# Side-chain swaps in a minibinder against an archaeal metal-dependent transcriptional regulator

The target was a metal-dependent transcriptional regulator from Archaea.

Target sequence: MSNVYRYLKEIYRAYEEGIPLVGPTQISKALNVSKSTAHHMLKNMASMGYGIYMERKGFMLNEKGMEMARKIMRKHRIIESFLVSTFSMSACQACEEAGRIDGCIGDEIVEMMEKRFNYTTCPCGKEIPK

Starting binder sequence: MSPKKRRKRDKLLNEIAQVKKNGVGWAKGLEEPGGLDSARKYKKDTEEVLVQLEQDLQAVLDAPDSQIDAEDDDN

Backbone model:
Amino acid sequence: MSNVYRYLKEIYRAYEEGIPLVGPTQISKALNVSKSTAHHMLKNMASMGYGIYMERKGFMLNEKGMEMARKIMRKHRIIESFLVSTFSMSACQACEEAGRIDGCIGDEIVEMMEKRFNYTTCPCGKEIPK
Amino acid sequence: MSPKKRRKRDKLLNEIAQVKKNGVGWAKGLEEPGGLDSARKYKKDTEEVLVQLEQDLQAVLDAPDSQIDAEDDDN
Repeated sequence: MSNVYRYLKEIYRAYEEGIPLVGPTQISKALNVSKSTAHHMLKNMASMGYGIYMERKGFMLNEKGMEMARKIMRKHRIIESFLVSTFSMSACQACEEAGRIDGCIGDEIVEMMEKRFNYTTCPCGKEIPK
Repeated sequence: MSPKKRRKRDKLLNEIAQVKKNGVGWAKGLEEPGGLDSARKYKKDTEEVLVQLEQDLQAVLDAPDSQIDAEDDDN
């Protein structure tokens, strides 16, 4: 399922805030999951090849993980921008709805949204990854 | 060197090696259009992580075995 995408997005957000090492406590708070759940998923993501999980320091994305995180965050933020601009959604509501869609929507549709509306930043003010 | 100190040393050496391998991947990413600023930030963050890991390694190597062996290891 796209649960990995939820974690990749949160780790990417931490990276954008200057936090390249993300531990289970931070994930637990951000995603409202137990620390044990977060710990196990971070270990799984390391074994899947998305990064390095250094106990007591946190998870750091590798090249594959960063590439995937950028791809999903790009889709997410373009969808958010579309929802706010088209339906006048709040940023919070748009974030929730984009999260339901971003793992399922085709790349071509996302590119069409971006091209038609010339999005460069999301409603949150963050840059849309290239 | 005590077995516990050796395990801490080896764990840190492995982590340093893995983080350095990440840096090689980022060098390739710096050559791609549109990714330059994020690749530079990631490279800088990687270098900062390496500094911390090397400091931790040196601290383990400098500490007496008795200090390391007495520590509560919660890995």

All structures and binding effects here were computed rather than measured, and may be mistaken.

1. Introduced into the starting binder, D74R gave a predicted affinity that was about the same. The binder's D74, in the C-terminal tail, had formed a salt bridge with target R56, whereas arginine found no lasting partner. That bridge apparently contributed little, and the starting design remained the template for the next swap.

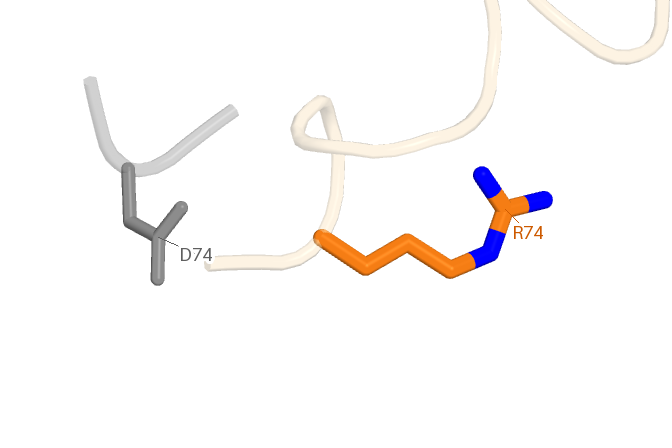
D74R, with the old binder overlaid on the new pose, the old side chain gray and the new one orange; target residues, blue in close-ups, are too distant to appear. Only one of the repeated predictions is pictured each time, with dashes for its possible hydrogen bonds; the description keeps to bonds found in a majority of the models.

2. D74E probably left the binder holding the target just as tightly. Glutamate kept the negative charge but only grazed target R56, again suggesting that the tail's salt bridge was dispensable. The swap was not kept.

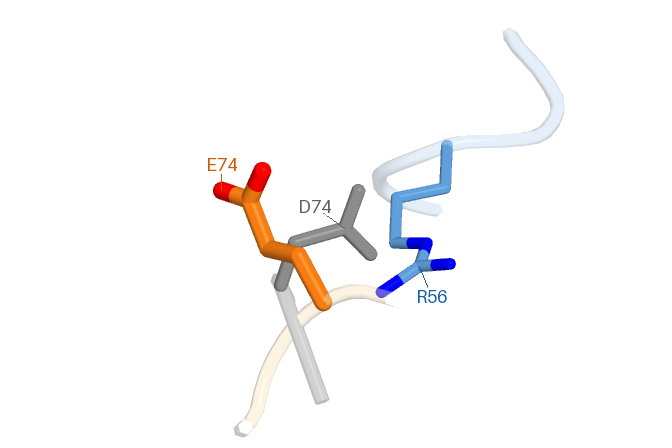
D74E beside target R56.

3. Predicted affinity following S38G, with the template as reference, was maintained. In the binder's second helix, S38 had made a hydrogen bond through its backbone to target Y15, which glycine scarcely reached. The bond seemed to matter little in this pose, and the template kept serine.

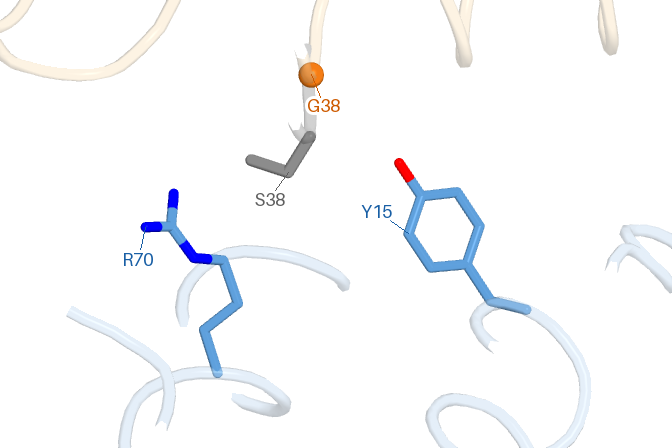
S38G with target Y15 and R70.

4. Judged against the template, G25N conferred essentially no change in modelled binding. Glycine and asparagine at this first-helix position both merely brushed target E63, so the added amide gained no real partner. Glycine stayed.

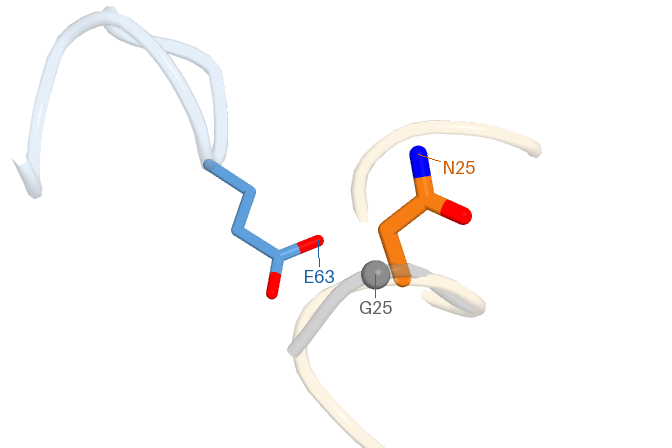
G25N beside target E63.

5. With D45P introduced, computed affinity was conserved. Proline rested against target P20, as aspartate had in the second helix. Binder K41 lost its hydrogen bond to the backbone of target Y15, while binder V19 and V49 gained contacts with target M60 and P20, respectively. These changes may have offset one another, and the swap was set aside.

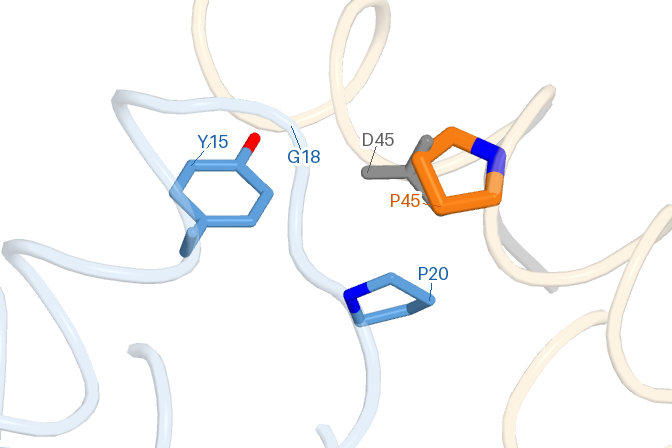
D45P with target Y15, G18 and P20.

6. N75R was predicted to leave binding about as tight as before. The binder's terminal asparagine had only skimmed target E55 and R56, and arginine made no persistent contact. There was presumably little to lose here, and the template was unchanged.

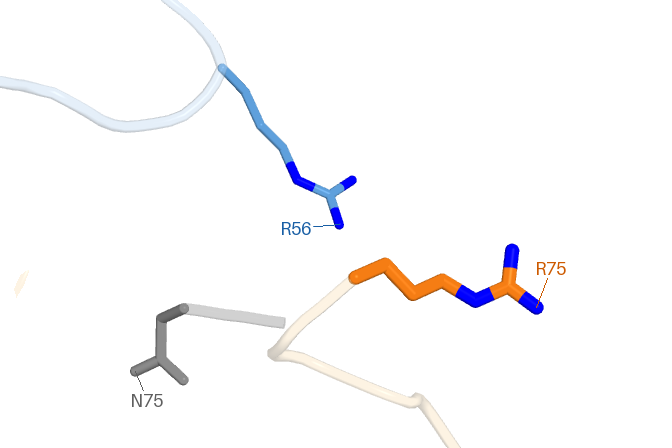
N75R near target R56, with the old binder overlaid on the new pose.

7. Following W26V, predicted affinity increased greatly over the template. In the binder's first helix, tryptophan had leaned on target M66, whereas valine nestled against target Y15, L61 and M66 in a shifted pose. Binder V19 and N22 both gained contact with target M60, and N22 also reached target L61, although binder S38 and K41 let go of target Y15. The bulky indole may have kept the helix from settling against the target strand carrying M60 and L61. This variant became the template.

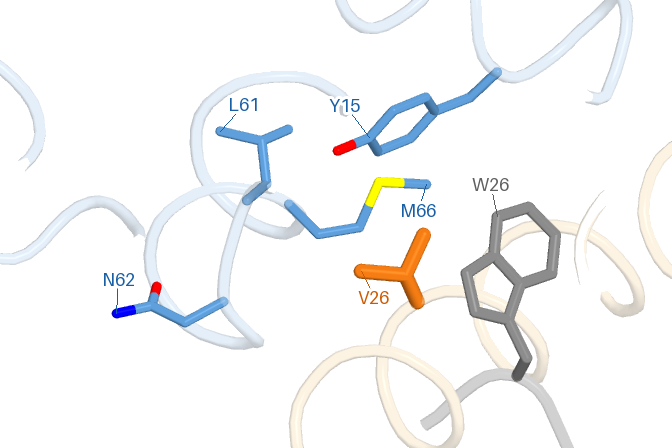
W26V among target Y15, L61, N62 and M66, with the old binder overlaid on the new pose.

8. Against this new template, V26N conferred improved binding in the prediction. Asparagine still lay against target Y15 and M66, but replaced valine's packing against target L61 with a hydrogen bond to that residue's backbone. Binder L30 also gained contact with target E16, and binder Y42 with target I19 and M60. A small polar side chain can suit a largely nonpolar site when a backbone group is there to pair with it, which plausibly happened here. The swap was carried forward.

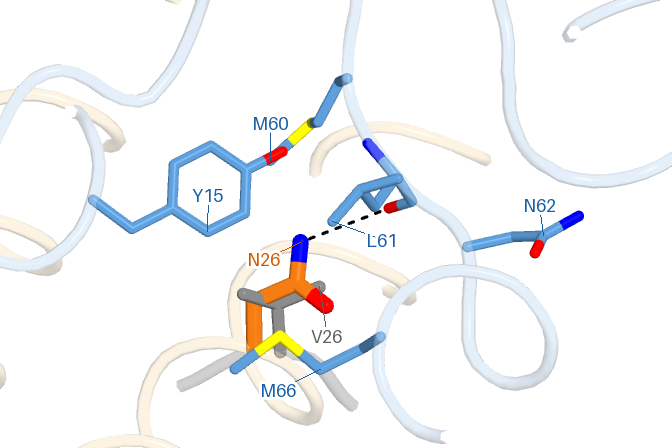
V26N among target Y15, M60, L61, N62 and M66.

9. Placed in the template, N22Q gave a severely compromised predicted affinity. The binder's N22, one helical turn from N26, had fitted against target M60, L61 and N62. Glutamine lost the L61 contact, kept the other two and hydrogen-bonded to the backbone of target E63. Its extra methylene probably spoiled a close fit, at a cost the new bond could not repay. Asparagine stayed.

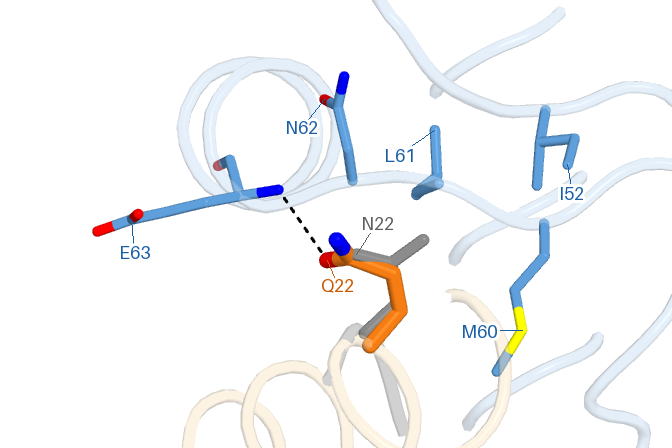
N22Q with target I52, M60, L61, N62 and E63.

10. In the model, Y42F left the binder holding the target less tightly. The second-helix tyrosine had contacted target Y15, I19, P20 and M60, and phenylalanine exchanged M60 for target G18. Binder N26 gained a hydrogen bond to target Y15, but it and binder L30 lost target M66, and binder E32 lost its salt bridge to target R70. The hydroxyl may have helped to seat the ring and its neighbors, and the template kept tyrosine.

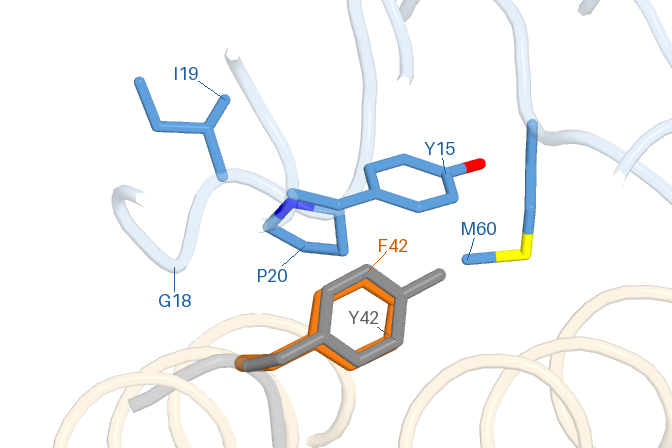
Y42F with target Y15, G18, I19, P20 and M60.

11. Computed affinity following D45P, now made in the template carrying N26, decreased sharply. Proline still met target P20, but the pose moved and binder N22 lost target M60, L61 and N62. New contacts from binder V24 and Y42 to target M66, and from binder T46 to target M60, did not compensate. Proline lacks the backbone NH needed for helical hydrogen bonding, and this template perhaps tolerated distortion less well than the starting design, where the same swap had been neutral. It was dropped.

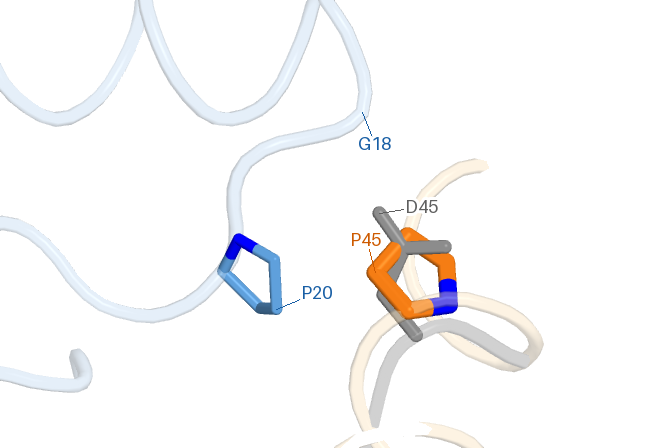
D45P near target G18 and P20, with the old binder overlaid on the new pose.

12. Compared with the template, K41H made no appreciable difference to predicted binding. The second-helix lysine had rested against target G18, which histidine hardly met, and binder L30 lost contact with target E16. Neither contact appeared essential, and lysine stayed.

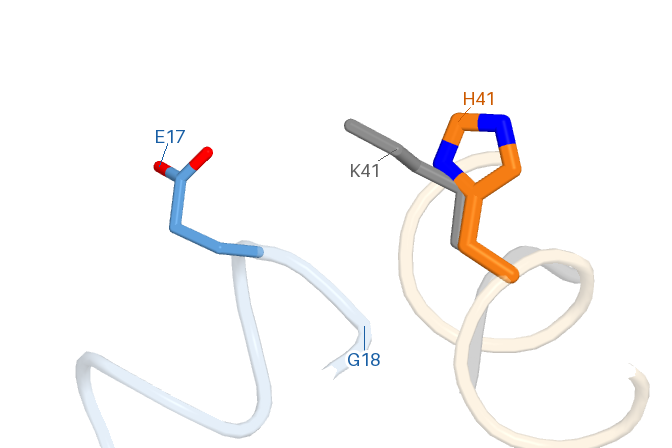
K41H beside target E17 and G18.

13. Introduced into the binder, D45Y gave a far weaker modelled affinity. Aspartate had contacted only target P20, while tyrosine added target Y15 and G18 and a hydrogen bond to the Y15 backbone. However, the pose shifted, and binder N22 again came away from target M60, L61 and N62. Two quite different replacements had now shared this loss, suggesting that it outweighed local gains. The template kept aspartate.

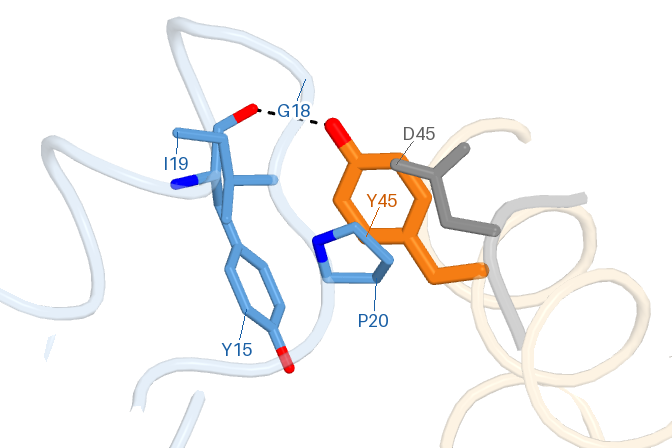
D45Y with target Y15, G18, I19 and P20, with the old binder overlaid on the new pose.

14. E32Y was expected to leave the binder attached just as tightly. In the binder's loop between the helices, a salt bridge to target R70 gave way to packing against target Y15 and a hydrogen bond to its backbone. Binder P33 picked up target Y15 and E16, while binder L30 lost both and binder N26 lost Y15. This looked like an even trade for the same surface, and the swap was not kept.

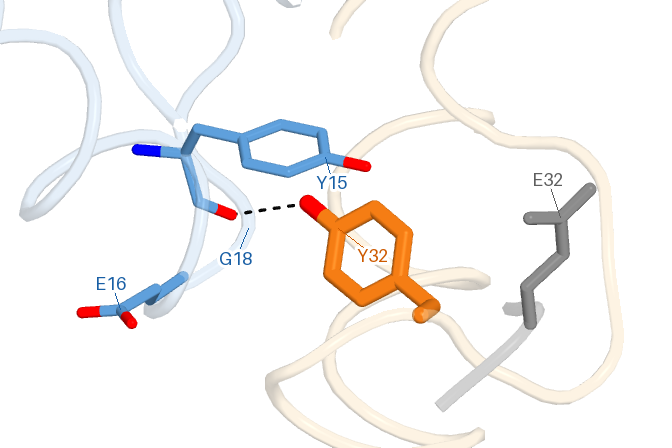
E32Y near target Y15, E16 and G18, with the old binder overlaid on the new pose.

15. Following N26D, predicted affinity fell far below the template's. Aspartate held none of asparagine's contacts with target Y15, M66 or the L61 backbone, although binder N22 now hydrogen-bonded to that backbone. Aspartate is similar in size, but its carboxylate cannot donate a hydrogen bond and is costly to remove from water, either of which could explain the loss. The template kept N26.

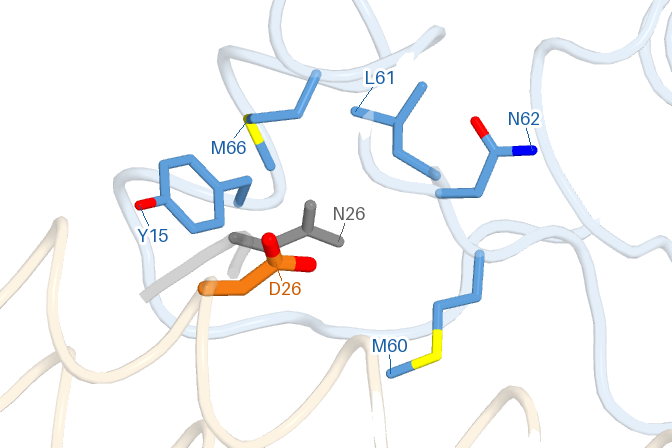
N26D among target Y15, M60, L61, N62 and M66.

16. Judged against the template, S38K conferred improved predicted binding. In this pose, binder S38 had touched target E16 and hydrogen-bonded to its backbone. Lysine instead lay along target E17 and formed a salt bridge with it. The backbone of binder N26 gained a hydrogen bond to target Y15, while binder L30 lost target M66 and binder E32 lost target R70. A long, positive side chain likely suited this acidic helix end, and the swap was kept.

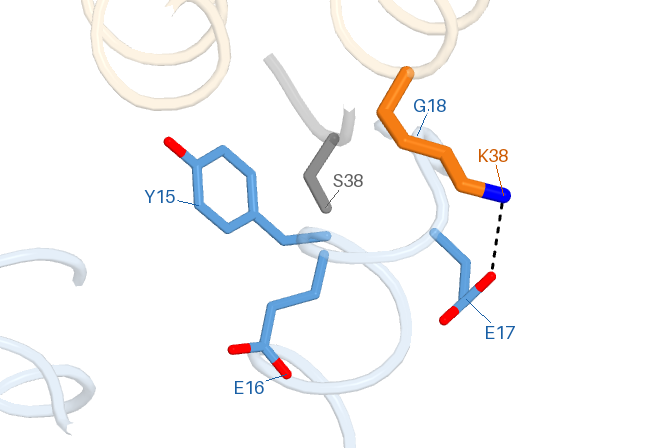
S38K with target Y15, E16, E17 and G18.

The best design overall carried W26N, reached by way of valine, and S38K. It was predicted to bind far better than the start, with a confidently modelled interface.

Final binder sequence: MSPKKRRKRDKLLNEIAQVKKNGVGNAKGLEEPGGLDKARKYKKDTEEVLVQLEQDLQAVLDAPDSQIDAEDDDN

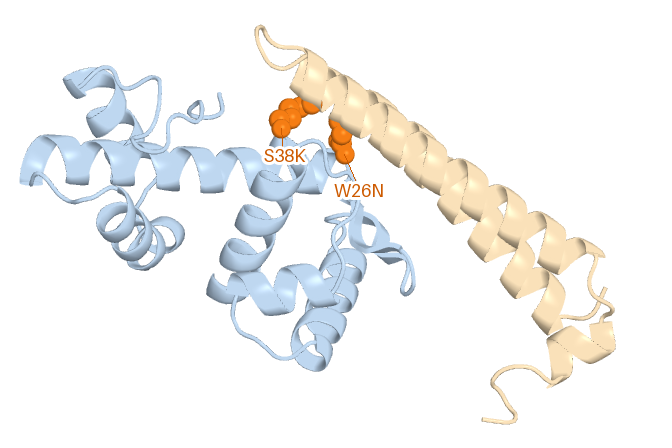
The whole final complex, with the target pale blue, the binder pale orange and the side chains that differ from the start as orange spheres.

Against this target, the predictions favored a first helix seated close to target M60, L61 and N62. Short, neutral amides served best at binder positions 22 and 26, with N26 bonding to the backbone of target L61 beside Y15 and M66. On the binder's second helix, they favored K38 paired with target E17, Y42 spread across target Y15, G18 to P20 and M60, and D45 beside target P20.

Several positions completed the interface but were never varied. Binder E15, Q18 and V19 together covered target I52, M54 and M60, the nonpolar binder residues V49 and L53 met target L21 and M54, and binder D56 paired with target K57.

Swaps in the binder's tail and at positions 25, 32 and 41 made little predicted difference. The predictions argued against bulk or negative charge at binder position 26, a longer amide at 22, removal of the hydroxyl at 42 and, with N26 in place, proline or tyrosine at 45, both of which drew N22 away from the target.